Mutating a nanobody against a Pantoea LuxR-type protein

The target is an HTH luxR-type domain-containing protein from Pantoea, possibly just one domain of it.

Target sequence: MELKNRHGQKVSLTTDEISLTWFFMTGMEMNKIADWMALPVHAAYYIKQRLMKKLGVKNNSEFIIWFINYRETSENEKAAQSIPERRVGIIK

Starting nanobody, numbered sequentially: DVQLQASGGGSVQAGGSLRLSCVASQNIFSDTLSGWYRQVPGSQRERVALIDDDFTDYAGSVEGRFTISRDNAKNSIYLQMNNLKPEDSAVYYCRAGGDYDYWGQGTQVTVSS

Structure prediction before any mutation:
Amino acid sequence: MELKNRHGQKVSLTTDEISLTWFFMTGMEMNKIADWMALPVHAAYYIKQRLMKKLGVKNNSEFIIWFINYRETSENEKAAQSIPERRVGIIK
Amino acid sequence: DVQLQASGGGSVQAGGSLRLSCVASQNIFSDTLSGWYRQVPGSQRERVALIDDDFTDYAGSVEGRFTISRDNAKNSIYLQMNNLKPEDSAVYYCRAGGDYDYWGQGTQVTVSS
């Protein structure tokens, strides 16, 4: 998956890097992330370190801030292009 | 959609060697951390070896005897198994992808005393 890092450069994330990003942003600890990915913990840290280098983020706080900005950009672009959707929660 | 085909198993005497191959139907091994697992009846599958670009990992029981390798041009990973022991007898499975569990059908390895 191709996206822009913190510095505006194009980078490509692997499937493992995408999956780890989503697990991490739910607040899941690295040992549990590794369990969900069926990897030993040191393999999960290898993927995370490689991913954070691609993104240009130096710590977890920068990683989270990058993700928040990435989501907002994606949600704004999707909302601008989408046909209006009915609210699913109205029919409880 | 992604299929993995494992082969190269068989019967050998202790101290022998086998080479397992796993061929993917698509170029998947360059996108995911991949490797080999094994299972003895009545037990859960256990990790044997993992590979990615500049990363390798081995279970302690096989370190120094087994070597994992990858050939991206052939969409393949391999497991060279040397100095085989009876406790290495198992069905060996190749795997690709963390969240998308693509598994091969397995290949039987039997090591006799």
């Amino acid at each position: 998956m191709e996206l822009k890092n913190r510095h505006g450069q194009k980078v490509s994330l692997t499937t493992d890097e995408i999956s780890l990003t989503w697990f991490f942003m739910t607040g899941m600890e690295m040992n549990k992330i590794a369990d969900w990915m069926a990897l030993p913990v040191h393999a999960a840290y290898y993927i995370k370190q490689r991913l954070m280098k691609k993104l240009g983020v130096k710590n977890n706080s920068e990683f989270i801030i990058w993700f928040i900005n990435y989501r907002e950009t994606s949600e704004n672009e999707k909302a601008a292009q989408s046909i209006p959707e009915r609210r699913v929660g109205i029919i409880k | 959609d992604v299929q993995l085909q494992a082969s190269g198993g068989g019967s050998v005497q202790a101290g022998g060697s086998l080479r397992l191959s796993c061929v993917a139907s698509q170029n998947i091994f360059s996108d995911t951390l991949s490797g080999w697992y094994r299972q003895v009846p009545g037990s859960q599958r256990e990790r044997v070896a993992l590979i990615d670009d500049d990363f390798t990992d081995y279970a302690g029981s096989v370190e120094g005897r087994f070597t994992i390798s990858r050939d991206n041009a052939k969409n393949s990973i391999y497991l060279q198994m040397n100095n085989l022991k009876p406790e290495d007898s198992a069905v060996y499975y190749c795997r690709a992808g963390g969240d998308y569990d693509y598994w091969g059908q397995g290949t039987q390895v039997t090591v006799s005393s």

Every structure and binding outcome here is a computational prediction, not a measurement.

Q: How is predicted binding affected by the binder mutations Asp52→Leu and Gly97→Pro?

A: Very positively. In CDR2, Asp52 lies against target Tyr46 and forms a salt bridge with target Arg50. Leucine gives up the charge but packs against both, while neighboring Asp53 gains a hydrogen bond to that tyrosine. In CDR3, Pro97 rests on target Asp16, which glycine only grazes. Better nonpolar packing and a stiffer loop may both contribute. Both mutations are kept in the template, the best design so far.

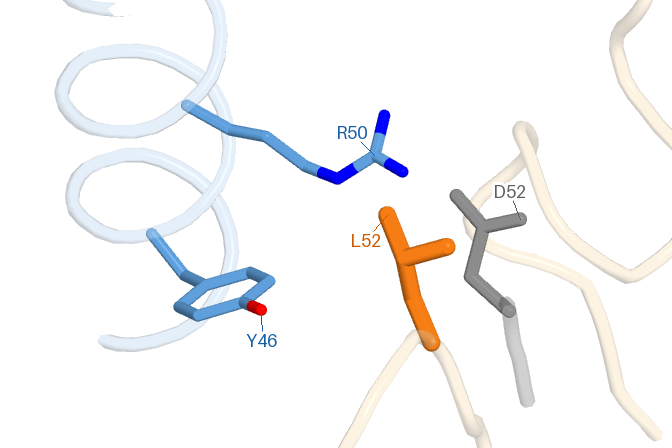
Asp52→Leu beside target Tyr46 and Arg50, with the old side chain gray, the new one orange and target residues blue. Here and below, any dashes link polar atoms that lie close in one sampled model; the description keeps to bonds found in a majority of the models.

Q: Evaluate Leu33→Ala with Pro97→Asp: is the predicted binder better, worse or equivalent?

A: Much worse, with no reliable pose. In CDR1, Leu33 covers target Leu39 and Ile47, a hydrophobic patch that alanine is probably too short to reach. Asp97 would also bring negative charge toward target Asp16. The template stays.

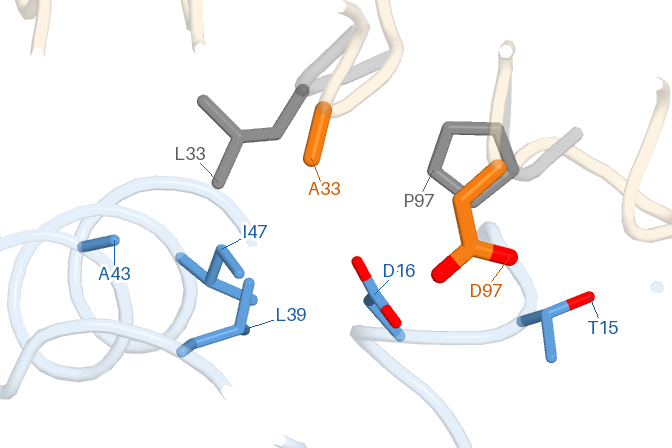
Pro97→Asp and Leu33→Ala with target Thr15, Asp16, Leu39, Ala43 and Ile47.

Q: Can Leu50→His with Gly98→Leu be regarded as beneficial for modelled engagement of the target?

A: No, the pair is highly detrimental and leaves the pose uncertain. Leu50 in CDR2 brushes target Leu39, Pro40 and Ala43, nonpolar company that may suit histidine poorly. Gly98 hydrogen-bonds through its backbone to target Thr15, an approach a bulky side chain could hinder.

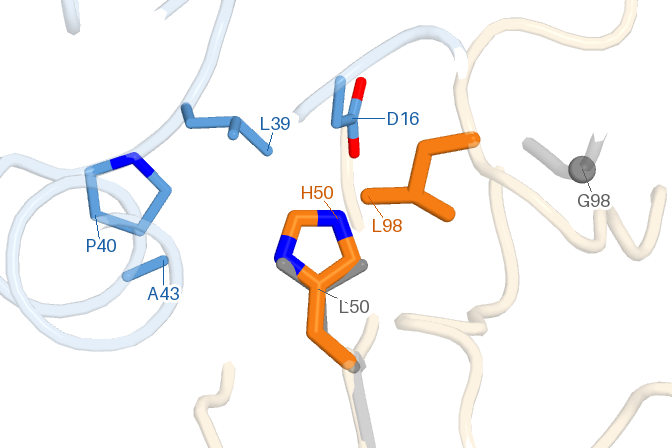
Gly98→Leu and Leu50→His, overlaid on the template's pose, with target Asp16, Leu39, Pro40 and Ala43.

Q: Going by the predictions, should Pro97→Glu with Tyr100→Ser be avoided?

A: Yes, predicted binding drops sharply, and the binder cannot be placed reliably. Tyr100 in CDR3 only skims target Thr15, so suspicion falls more on trading proline for an acid beside target Asp16, though this step cannot separate the two.

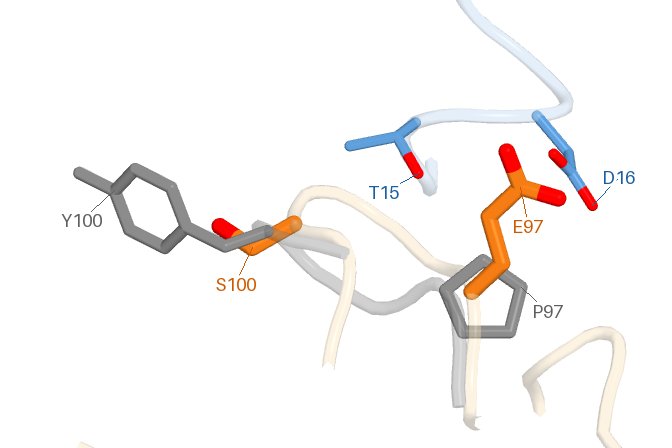
Pro97→Glu and Tyr100→Ser, overlaid on the template's pose, with target Thr15 and Asp16.

Q: Weaker or stronger, as modelled: the binder with Leu52→Ile and Pro97→Asp?

A: Far weaker, without a trustworthy pose. Isoleucine stays hydrophobic, but branches nearer the backbone and may fit differently against target Tyr46 and Arg50. An acid at binder position 97 is a recurring feature of these losses, consistent with repulsion from target Asp16 or loss of proline's rigidity.

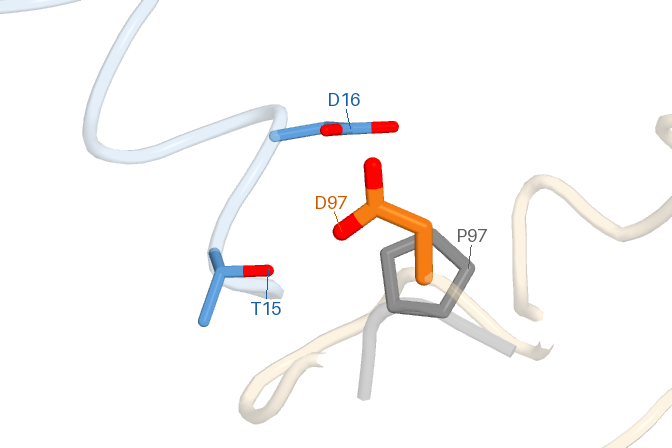
Pro97→Asp, overlaid on the template's pose, with target Thr15 and Asp16.

Q: Is predicted binding better after Asp53→Ala and Arg95→Ser, or not?

A: Not. It is much worse, and no clear binding mode emerges. In the template, Asp53 hydrogen-bonds to target Tyr46 and pairs with target Arg50, while Arg95 in CDR3 pairs with target Asp16. Small neutral side chains can sustain neither salt bridge, which plausibly explains the drop.

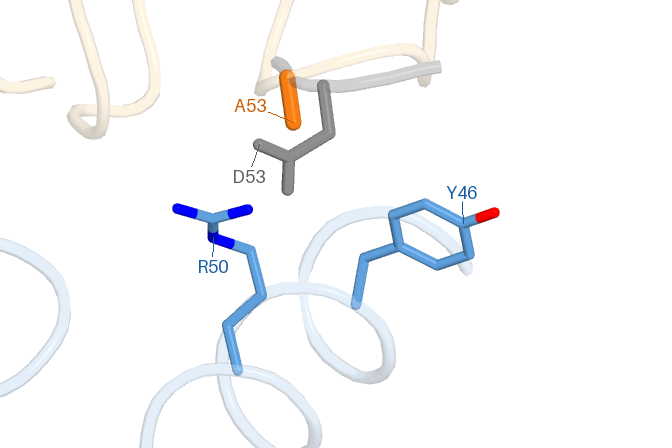
Asp53→Ala near target Tyr46 and Arg50.

Q: How is predicted binding affected by Thr32→Gly and Tyr100→Arg?

A: Positively. Before and after, position 32 in CDR1 just grazes target Thr14, and position 100 target Thr15. Elsewhere, binder Asp53 gains packing against target Arg50, but binder Asp31 loses its salt bridge to that arginine, Gly98 loses one hydrogen bond to target Thr15, and Asp101 sits near the like-charged target Asp16. These mixed changes do not explain the gain. Both mutations join the template.

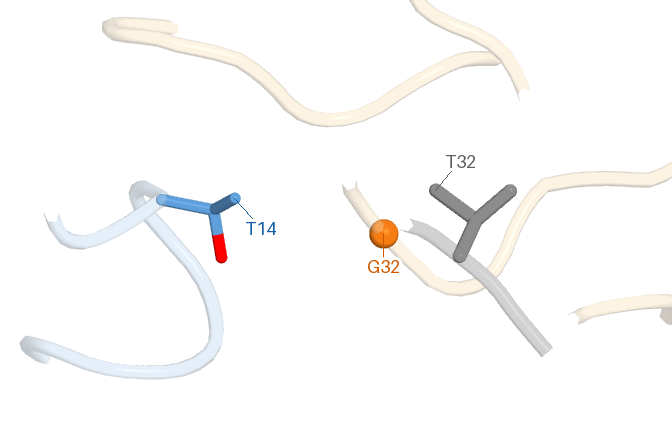
Thr32→Gly near target Thr14.

Q: Evaluate Asp53→Asn with Asp57→Tyr: is the predicted binder better, worse or equivalent?

A: Much worse, and the pose is unresolved. Asparagine resembles aspartate in shape but lacks the charge to pair with target Arg50. Asp57 in CDR2 hydrogen-bonds to target His42, a bond the much longer tyrosine is unlikely to reproduce. Either loss could be responsible.

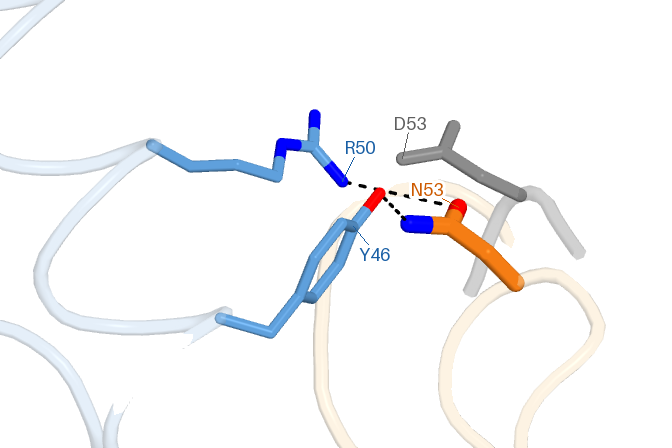
Asp53→Asn near target Tyr46 and Arg50.

Q: Can Leu50→Phe with Gly98→Leu be regarded as beneficial for modelled engagement?

A: No, it is strongly detrimental, with no dependable placement. Leu50 rests on target Pro40, where a ring, whether phenylalanine or histidine, may fit badly. Both rings come paired with Leu98, however, so disturbing the backbone bond to target Thr15 could account for both results.

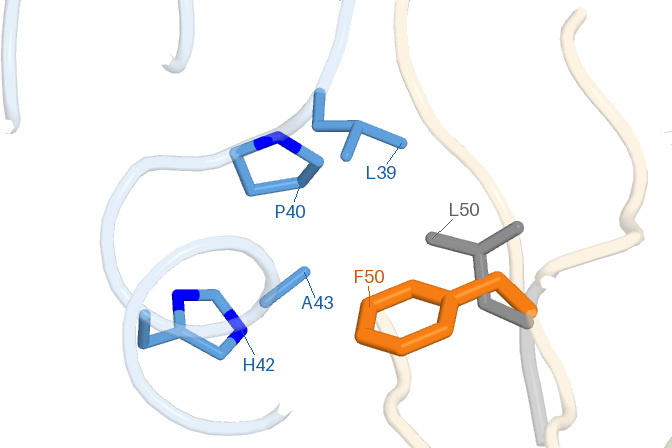
Leu50→Phe with target Leu39, Pro40, His42 and Ala43.

Q: Should Phe55→Glu with Asp57→Tyr be avoided, on the predictions?

A: Yes, predicted binding falls steeply and the pose shifts. Phe55 in CDR2 spans target His42, Ala43 and Tyr46, whereas glutamate reaches only the tyrosine. Tyr57 lies against target Pro40, His42 and Ala43, but loses aspartate's hydrogen bond. Binder Leu33 also leaves target Ile47, and framework contacts with target Gly89 and Ile90 are lost. New hydrogen bonds elsewhere apparently fail to compensate.

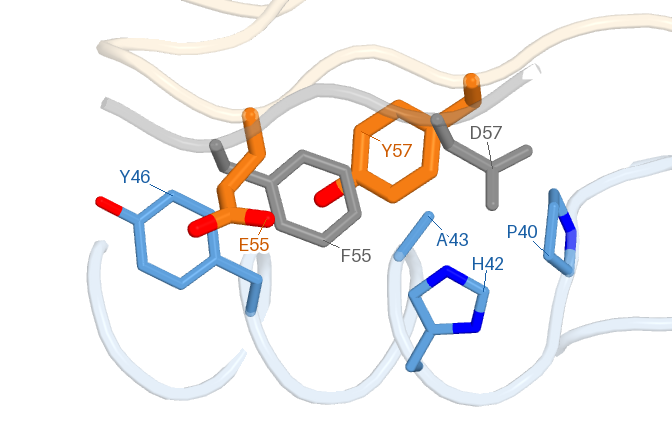
Asp57→Tyr and Phe55→Glu with target Pro40, His42, Ala43 and Tyr46.

Q: Weaker or stronger, as modelled: the binder with Leu33→Trp and Phe55→Tyr?

A: Far weaker. Trp33 keeps leucine's partners, target Leu39 and Ile47, and adds target Ala43, Tyr46 and Asp16. But the binder moves: Tyr55 retains only target Tyr46, and binder Ser30 and Asp31 lose their backbone bonds to target Arg50. The extra bulk may enrich one site while displacing others.

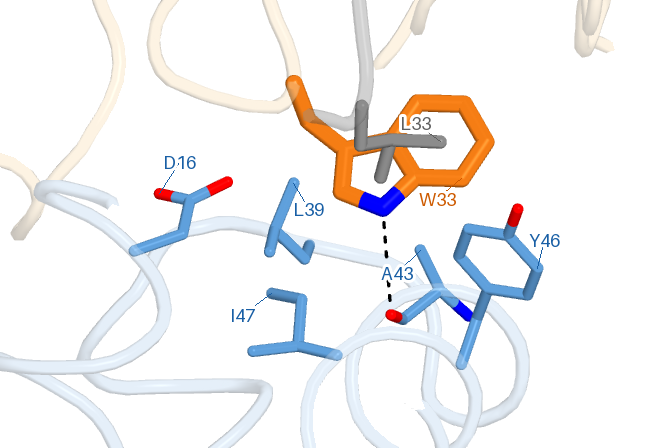
Leu33→Trp with target Asp16, Leu39, Ala43, Tyr46 and Ile47.

Q: Is predicted binding better after Arg95→Trp and Asp101→Lys, or not?

A: Not. It is far worse, with no credible pose. In CDR3, Arg95 pairs with target Asp16 and Asp101 with target Arg87, though each also lies near the other's partner, which shares its charge. The mutations would ease those repulsions but remove both salt bridges, and lysine could repel target Arg87.

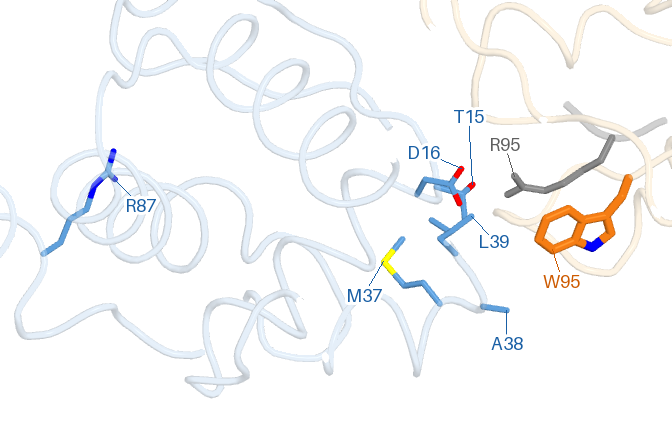
Arg95→Trp with target Thr15, Asp16, Met37, Ala38, Leu39 and Arg87.

Q: How is predicted binding affected by Leu52→Asp and Arg95→Asn?

A: Very negatively, and the pose becomes unreliable. Restoring the starting aspartate sacrifices leucine's nonpolar cover over target Tyr46 and Arg50, and puts an acid next to binder Asp53. Asparagine, like serine and tryptophan before it, cannot form a salt bridge with target Asp16, a likely common cause.

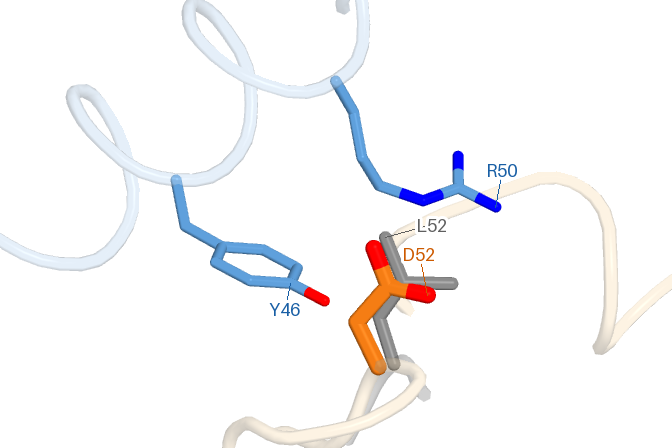
Leu52→Asp, overlaid on the template's pose, with target Tyr46 and Arg50.

Q: Evaluate Phe55→Leu with Asp57→Gly: is the predicted binder better, worse or equivalent?

A: Much worse, with its placement in doubt. Leucine is hydrophobic but lacks the flat ring that lies across target His42, Ala43 and Tyr46. Glycine has no side chain to bond with target His42, so both mutations probably loosen the hold on the same helix.

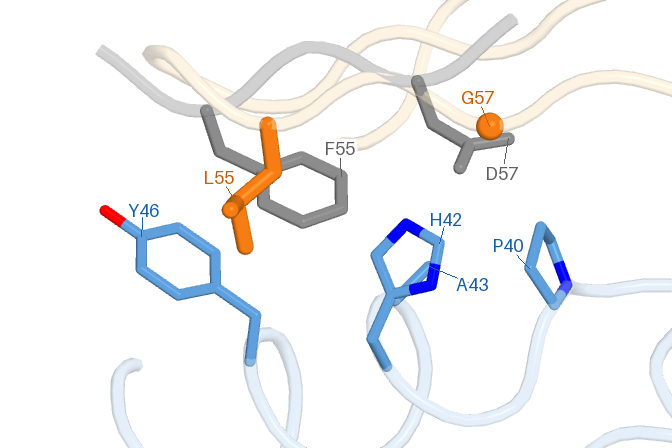
Phe55→Leu and Asp57→Gly with target Pro40, His42, Ala43 and Tyr46.

Q: Can Phe55→Asn with Pro97→Tyr be regarded as beneficial for modelled engagement?

A: No, it is severely detrimental, and no convincing pose forms. Small, polar asparagine is a poor substitute for phenylalanine on the target helix. Tyrosine replaces the compact ring touching target Asp16 without adding charge, so proline's shape may matter in itself, though Asn55 alone could explain the result.

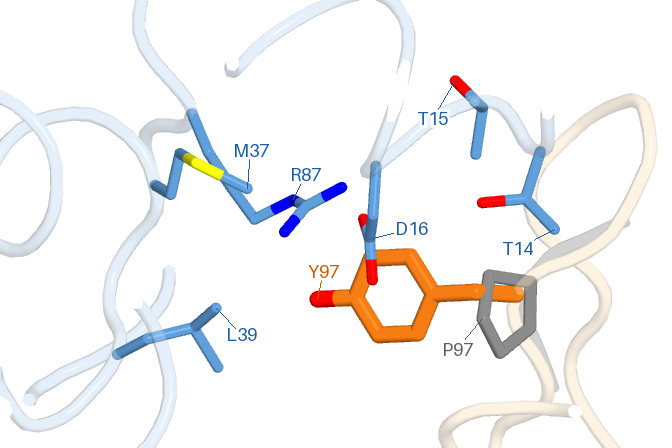
Pro97→Tyr, overlaid on the template's pose, with target Thr14, Thr15, Asp16, Met37, Leu39 and Arg87.

Q: Do the predictions say Asp31→Glu with Gly98→Leu should be avoided?

A: Yes, predicted binding drops heavily. In CDR1, Glu31 keeps aspartate's backbone bond to target Arg50. Leu98 still hydrogen-bonds to target Thr15, but no longer backbone to backbone. The pose shifts, pulling framework Tyr37 and Gln44 off target Gly89, Ile90 and Ile91. Every variant carrying Leu98 fares badly, suggesting that this position needs glycine's smallness or flexibility.

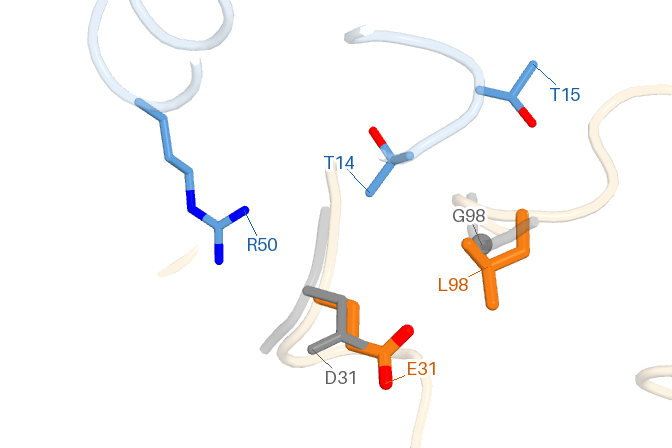
Asp31→Glu and Gly98→Leu with target Thr14, Thr15 and Arg50.

Q: Weaker or stronger, as modelled: the binder with Gly32→Ser and Arg100→Lys?

A: Neither; it is about the same. Both substitutions are conservative, and the positions still only brush target Thr14 and Thr15, respectively. Binder Asp31 swaps its backbone bond to target Arg50 for a salt bridge, perhaps an even trade. The template stays.

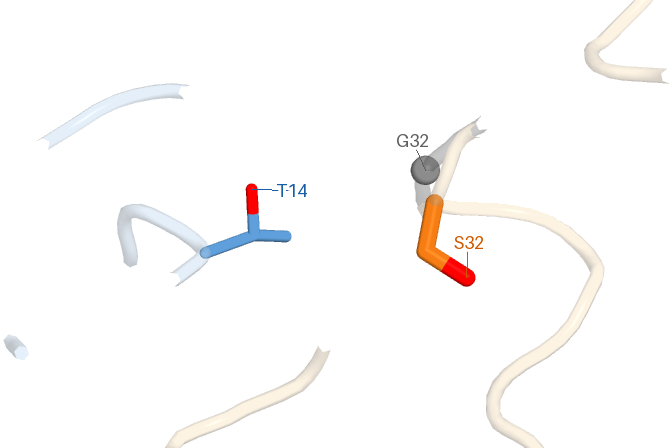
Gly32→Ser near target Thr14.

The best design overall carries Thr32→Gly, Asp52→Leu, Gly97→Pro and Tyr100→Arg. It is predicted to bind far better than the starting nanobody, with a confidently modelled interface.

Final sequence: DVQLQASGGGSVQAGGSLRLSCVASQNIFSDGLSGWYRQVPGSQRERVALILDDFTDYAGSVEGRFTISRDNAKNSIYLQMNNLKPEDSAVYYCRAPGDRDYWGQGTQVTVSS

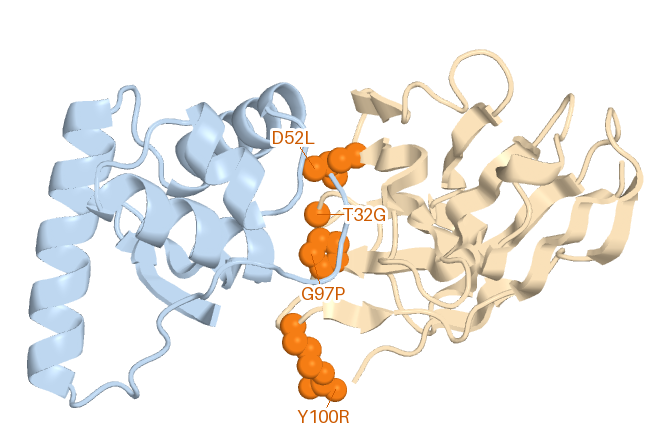
The final complex, target pale blue and binder pale orange, with side chains that differ from the start as orange spheres.

What does this target want from a binder? Since the mutations come in pairs, each preference is an inference. Along the target surface from Leu39 to Arg50, the predictions favor leucines at binder positions 33, 50 and 52 and phenylalanine at 55. Beside these they favor two aspartates: Asp53 for target Tyr46 and Arg50, and Asp57 for target His42.

In CDR3, they favor Arg95 and Asp101 opposite target Asp16 and Arg87, a compact Pro97, and Gly98 to meet the backbone of target Thr15. Framework Tyr37, Gln44, Arg45, Arg47 and Trp103 hold the target's tail from Gly89 to Ile91 in the model, although none is tested by mutation. Binder positions 32 and 100 are more forgiving, accepting glycine or serine and arginine or lysine, respectively.

The predictions argue against acids at binder position 97, bulk at 98, resizing the hydrophobic side chains at 33, 50 and 55, and removing the charges at 53, 57, 95 and 101.